Researcher: The target is UPF0178 protein E7547_10240 from Oscillospiraceae.

Target sequence: MKIIIDADACPVVDIAVGIAKERNLECILVCDNTHFIQKDGAVTVIVDKGADSADCKIANLTEKSDVVITQDYGLAALVLGKGGKALNQNGLIYTDANIENLLFTRFIGKKERMAGNRTKGPKKRTAQNDADFIKAFNLCLDCN

Starting minibinder: SEREIVEELLRELVREYGGDERVKRETLEEYRRYRKRIEVRDYKQIRALLKVIFFDVLPELQQ

The two are predicted to dock like this:
């Protein structure tokens, strides 16, 4: 079992690497060449070129029982297809039961923006978001 | 074959979620493009990749 982090714009990298170190688990950070992230206790894999390069690399690295941290519902669906577990930075655990609705919800959001409807700006991250992530991440690691 | 599986799954997705011939064509083109870079080995993985692409294509072509 290894932990793979979609590290670009991920606010929980330090938390996840810390937990991986405590559990003696292999931890891989995947980021593109415009943003180098290095953390003690993790191996950084740098992908070149294109928005899809990190997603493709993570999908191909994922084996059964791996745990992937990502905001991308598409990548999460691919991880579940490989037999891995996936969660986001706020503690949402992706499952076979919720993934199709999440992909469909992304479709509805795109349609509303294309129609000119306003969407809310980004929410400020809170300590509760970190706590929710820690709980969900430990659940994913414990249920392997 | 993988092509036959993809075509059947795409028909099912269009039946359930909508889409026209442009959506089908673009989804197949993007699926072939991603398959050059993403490994899939079974029905579940093929289905996962196709769904991701289909839902990305659907909003952009139906406005």

Modeller: All structures and outcomes here come from comparing predicted interfaces, not from measurement.

Researcher: The first trial is Q62L, at a binder loop glutamine that only grazes target F107. Can I order it without losing binding?

Modeller: Yes, predicted binding holds about steady. Leucine settles against F107, but that contact alone seems to add little. The starting design remains the incumbent.

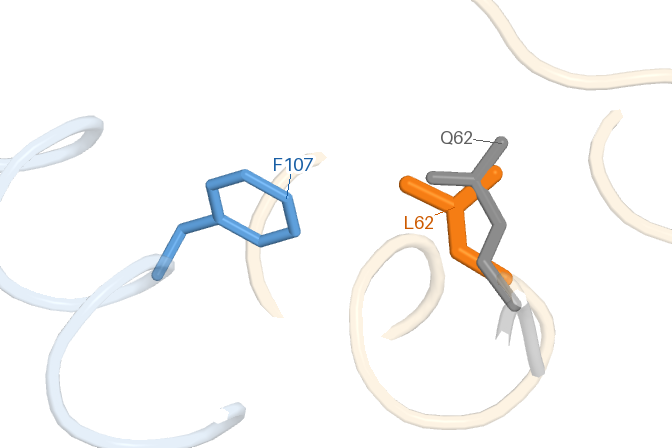
Q62L beside target F107, with the old side chain gray, the new one orange and target residues blue. In every panel, a dashed line is a polar contact in that particular model; the discussion ignores those that don't recur across predictions.

Researcher: I'm planning L49I in the binder's third helix, where leucine rests against target L78. What happens to binding?

Modeller: Predicted binding falls sharply. The binder can no longer be placed reliably, so its new contacts are unknown. Isoleucine branches closer to the backbone and may fit this spot poorly. L49 stays.

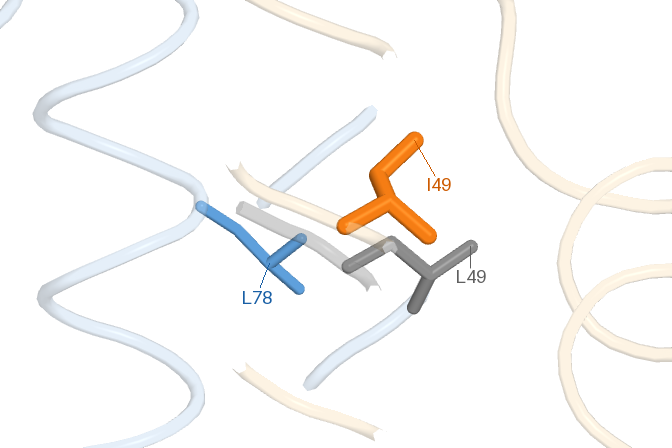
L49I with target L78.

Researcher: Binder Q45, in the same helix, lies against target G81 and K82. Is Q45R tighter or looser than the incumbent?

Modeller: Much looser, by prediction, with no dependable arrangement of the complex. A long, positive arginine may be repelled by K82. The substitution is dropped.

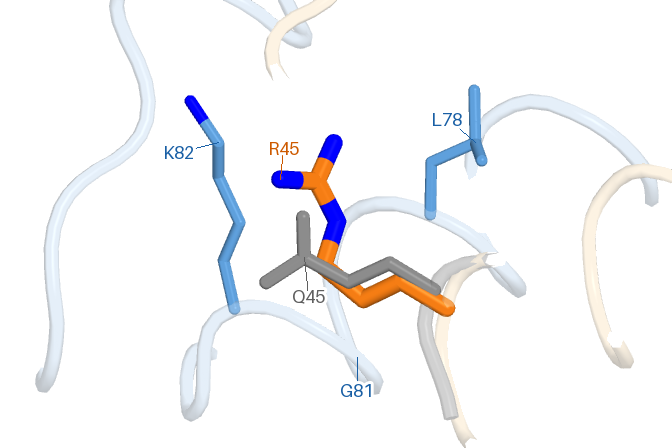
Q45R with target L78, G81 and K82.

Researcher: Binder K51, also in helix 3, forms a salt bridge with target E100. Is K51M predicted to bind better?

Modeller: Yes, predicted better, and it becomes the incumbent. Methionine fits against target E100 and L103, while binder R47 takes up a salt bridge with E100. The design probably gains nonpolar packing without sacrificing charge pairing.

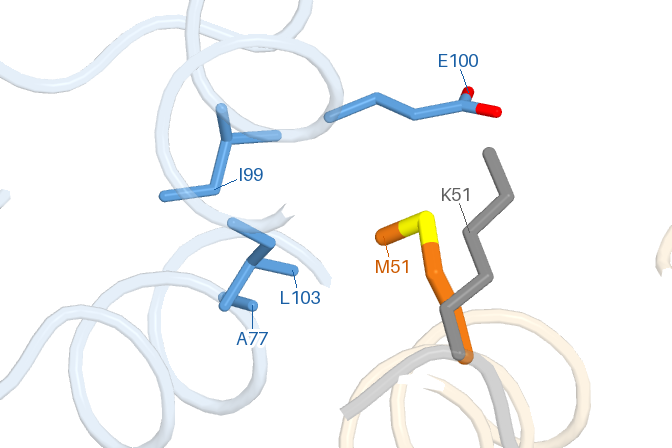
K51M with target A77, I99, E100 and L103.

Researcher: I'm considering D56R, at a helix 3 aspartate that pairs with target R106. Does it bind better or worse?

Modeller: Better; modelled binding improves, and D56R is carried forward. Arginine bridges to target D52 instead, and binder R37 gains a hydrogen bond to the backbone of target A51. The acidic partner may be better placed for this position.

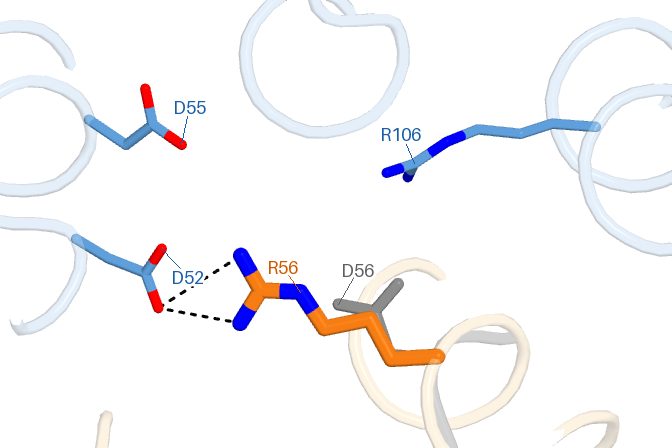
D56R with target D52, D55 and R106.

Researcher: Binder F55, in helix 3, leans on target L103 and F104. Is F55T favourable?

Modeller: It is predicted neutral, so the incumbent stands. Threonine touches both residues, binder F54 now reaches target F104, and binder P59 loses target K110. The neighbouring ring may compensate for the one removed.

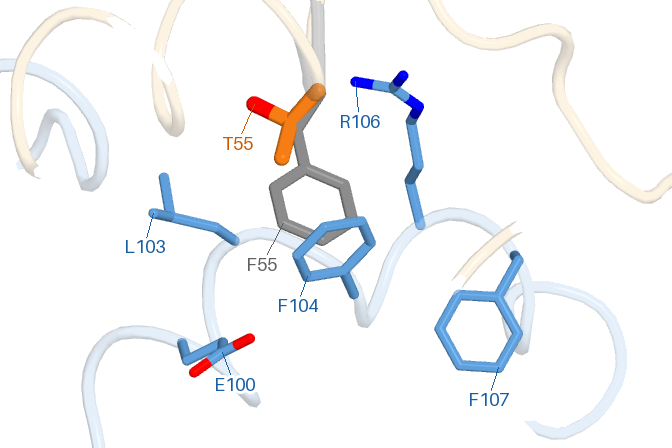
F55T with target E100, L103, F104, R106 and F107.

Researcher: Next is Y17H+R37Y+A48K. In helix 1, binder Y17 hydrogen-bonds to target E100 and contacts F104. In helix 2, R37 touches target C56 and hydrogen-bonds with A51 and N60. In helix 3, A48 meets target L78. Can I order this without losing binding?

Modeller: No, binding is expected to drop steeply, and the incumbent stays. No trustworthy bound structure emerges. Lysine might crowd the space alanine occupies, but this trial cannot separate the substitutions.

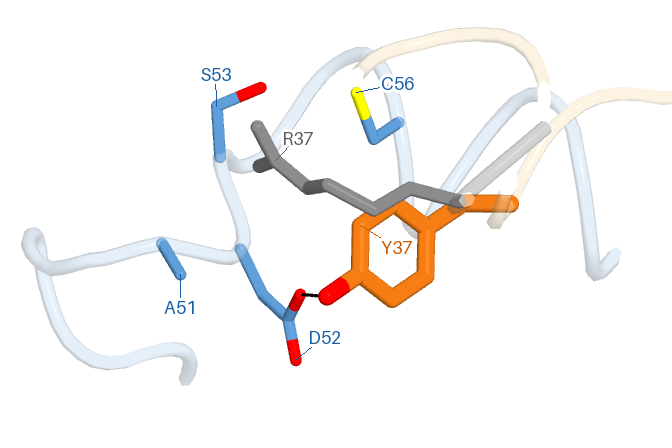
R37Y with target A51, D52, S53 and C56.

Researcher: What happens with E16Y+R37L+M51K? Binder E16, in helix 1, sits near the like charge of target E100, R37 has the contacts just described, and M51 lies against target E100 and L103.

Modeller: Predicted binding decreases greatly, so none is kept. Y16 finds no stable partner. L37 retains target C56 and the backbone bond to N60 but loses A51, and K51 bridges to target E100 again while losing L103. Undoing the helpful methionine probably contributes, though the others may too.

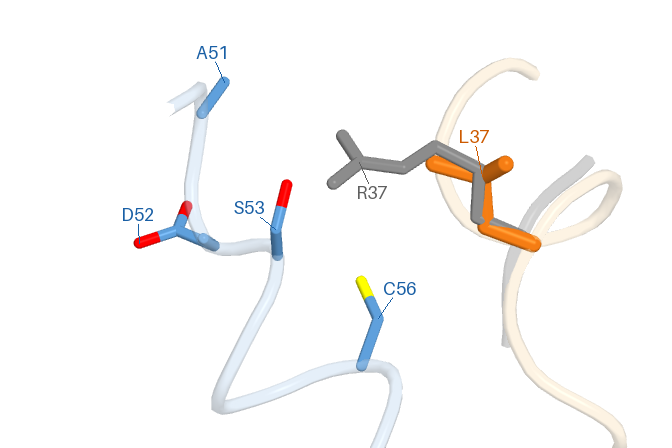
R37L with target A51, D52, S53 and C56.

Researcher: Y17F removes the hydroxyl from the binder tyrosine that bonds to target E100 and touches F104. Tighter or looser?

Modeller: Looser in the prediction, so Y17 stays. Phenylalanine keeps F104 but loses both the hydrogen bond and the packing with E100, and binder A48 slips off target L78. This suggests the ring's polar group matters.

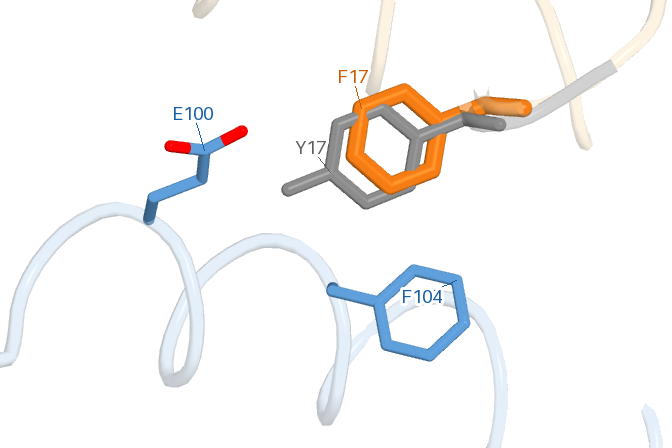
Y17F with target E100 and F104.

Researcher: Returning to binder F55, against target L103 and F104, is F55L predicted to be better?

Modeller: No, predicted comparable, and F55 remains. Leucine keeps only L103, while binder V52 loses target L78 and binder P59 loses target K110. With threonine also tolerated, an aromatic ring seems optional here.

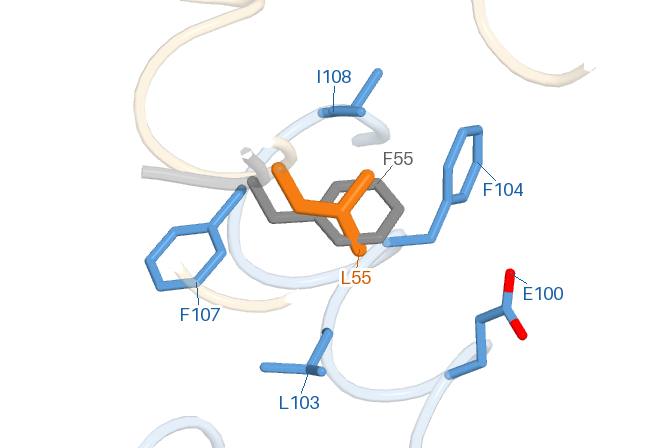
F55L with target E100, L103, F104, F107 and I108.

Researcher: I'm weighing Q45V, replacing the binder glutamine beside target G81 and K82. Better or worse than the incumbent?

Modeller: Far worse, as computed, and it is discarded. Valine keeps K82 but loses G81, and binder V52 comes off target L78. A short, branched side chain may lack the reach needed, and valine generally suits helices poorly.

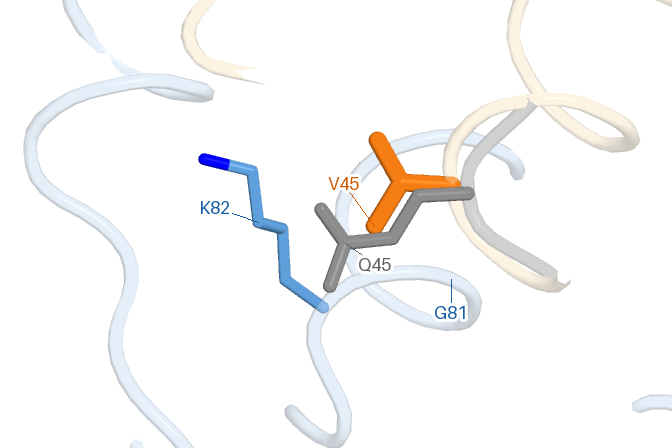
Q45V with target G81 and K82.

Researcher: Is Q45E+P59E+Q62L favourable? Binder Q45 contacts target G81 and K82, P59 in helix 3 rests on target F107 and K110, and Q62 skims target F107 and K111.

Modeller: Yes, predicted favourable, and all three enter the incumbent. E45 forms a salt bridge with target K82. E59 keeps proline's contacts and bridges to target R106, and L62 nestles against target F107, K110 and K111. Meanwhile binder R41 nears the like charge of target K82, and binder R37 and A48 lose target A51 and L78 respectively. Pairing acids with the target's basic residues plausibly outweighs those costs, though no single substitution can take the credit.

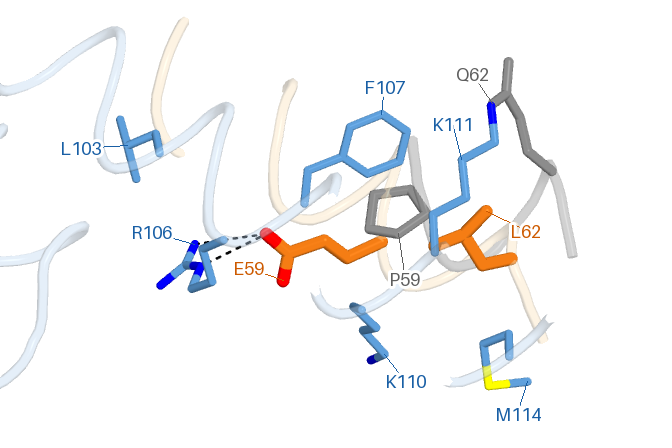
P59E+Q62L with target L103, R106, F107, K110, K111 and M114.

Researcher: Can I order Y17R+A48P+M51W without losing binding? Binder Y17 engages target E100 and F104, A48 now only brushes target A77, L78 and G81, and M51 contacts target E100 and L103.

Modeller: No, a large loss is predicted, and the incumbent holds. R17 bridges to target E100 but leaves F104, P48 meets target A77, and W51 keeps methionine's partners. Binder R41 gains a hydrogen bond to the backbone of target T62, but binder Y34 loses its bond to target D52, and binder K44 loses target L80 and G81. Proline may distort helix 3, although its effect is not isolated.

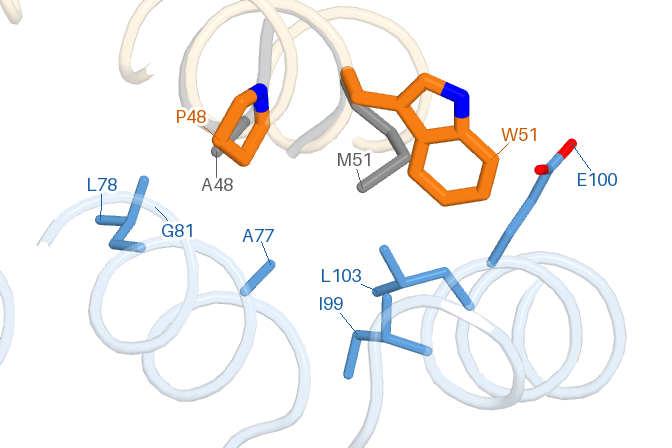
A48P+M51W with target A77, L78, G81, I99, E100 and L103.

Researcher: I'm planning L10A+L13F+L58M. In binder helix 1, L10 has no lasting target contact and L13 hardly reaches target E100. In helix 3, L58 lies on target F107. What happens?

Modeller: Predicted binding increases, making this the incumbent. A10 still has no steady partner, F13 only grazes E100, and M58 stays on F107. The contacts don't explain the gain.

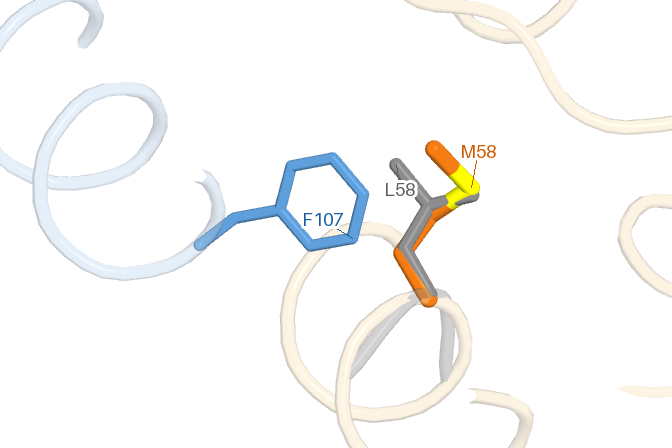
L58M with target F107.

Researcher: Binder loop residue E39 makes backbone hydrogen bonds with target N60 and K82. Is E39D tighter or looser?

Modeller: Neither; predicted affinity roughly matches the incumbent, which stays. Aspartate preserves those bonds, probably because they depend little on side-chain length.

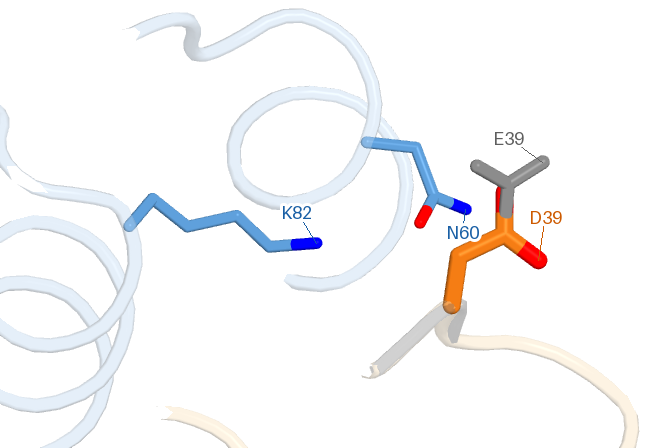
E39D with target N60 and K82.

Researcher: Is Y17H+Y34M+E39D predicted to be better? Binder Y17 engages target E100 and F104, Y34 in helix 2 hydrogen-bonds to target D52 and touches C56, and E39 has those backbone bonds.

Modeller: No, predicted comparable, so the incumbent is unchanged. H17 keeps tyrosine's packing and hydrogen bond, and D39 keeps the backbone bonds. M34 touches target D52 but loses the hydrogen bond and C56. Histidine seems a workable polar ring, hinting that the earlier loss with Y17H+R37Y+A48K owes more to the other substitutions.

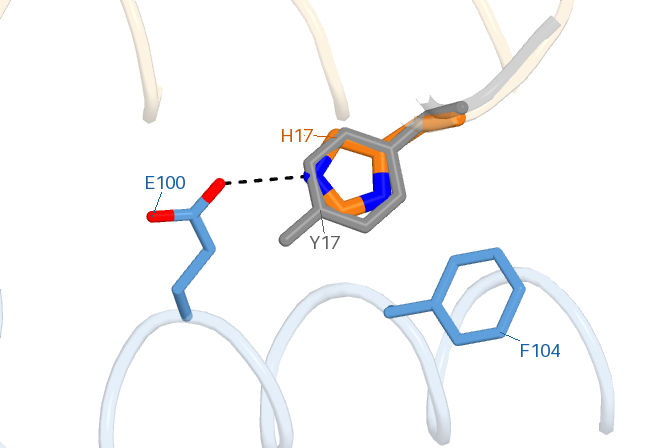
Y17H with target E100 and F104.

Researcher: Which design is best overall?

Modeller: The one carrying L10A+L13F+Q45E+K51M+D56R+L58M+P59E+Q62L. It is predicted to bind far better than the start, with a confidently modelled interface.

Final sequence: SEREIVEELAREFVREYGGDERVKRETLEEYRRYRKRIEVRDYKEIRALLMVIFFRVMEELLQ

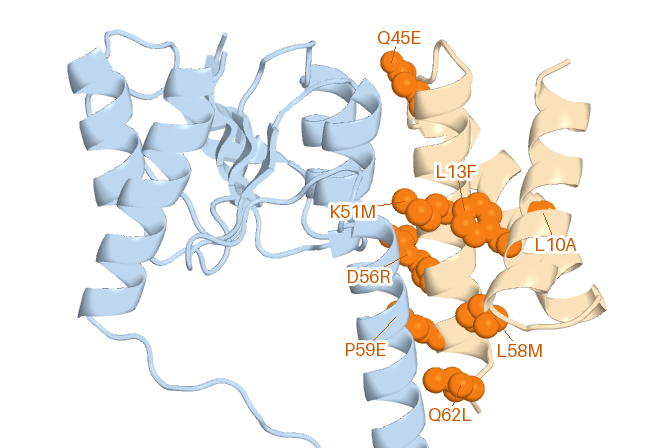
The final complex, with the target pale blue, the binder pale orange and side chains that differ from the start as orange spheres.

Researcher: What does this target want from a binder?

Modeller: The predictions favour a nonpolar face along helix 3 and the following loop: L49 and V52 on target L78, M51 on target L103, and M58 and L62 on target F107. Around it they favour complementary charges, with binder K44, R47 and R56 facing target D96, E100 and D52, and binder E45 and E59 facing target K82 and R106. Of the retained substitutions, only K51M and D56R show a predicted benefit alone.

Binder position 17 appears to need a ring that can hydrogen-bond to target E100. Position 55 tolerates smaller side chains, and position 39, which binds through its backbone, accepts either acid. The predictions argue against isoleucine at 49, arginine or valine at 45, and phenylalanine at 17. Lysine or proline at 48 also looks risky, though that evidence comes only from combined substitutions.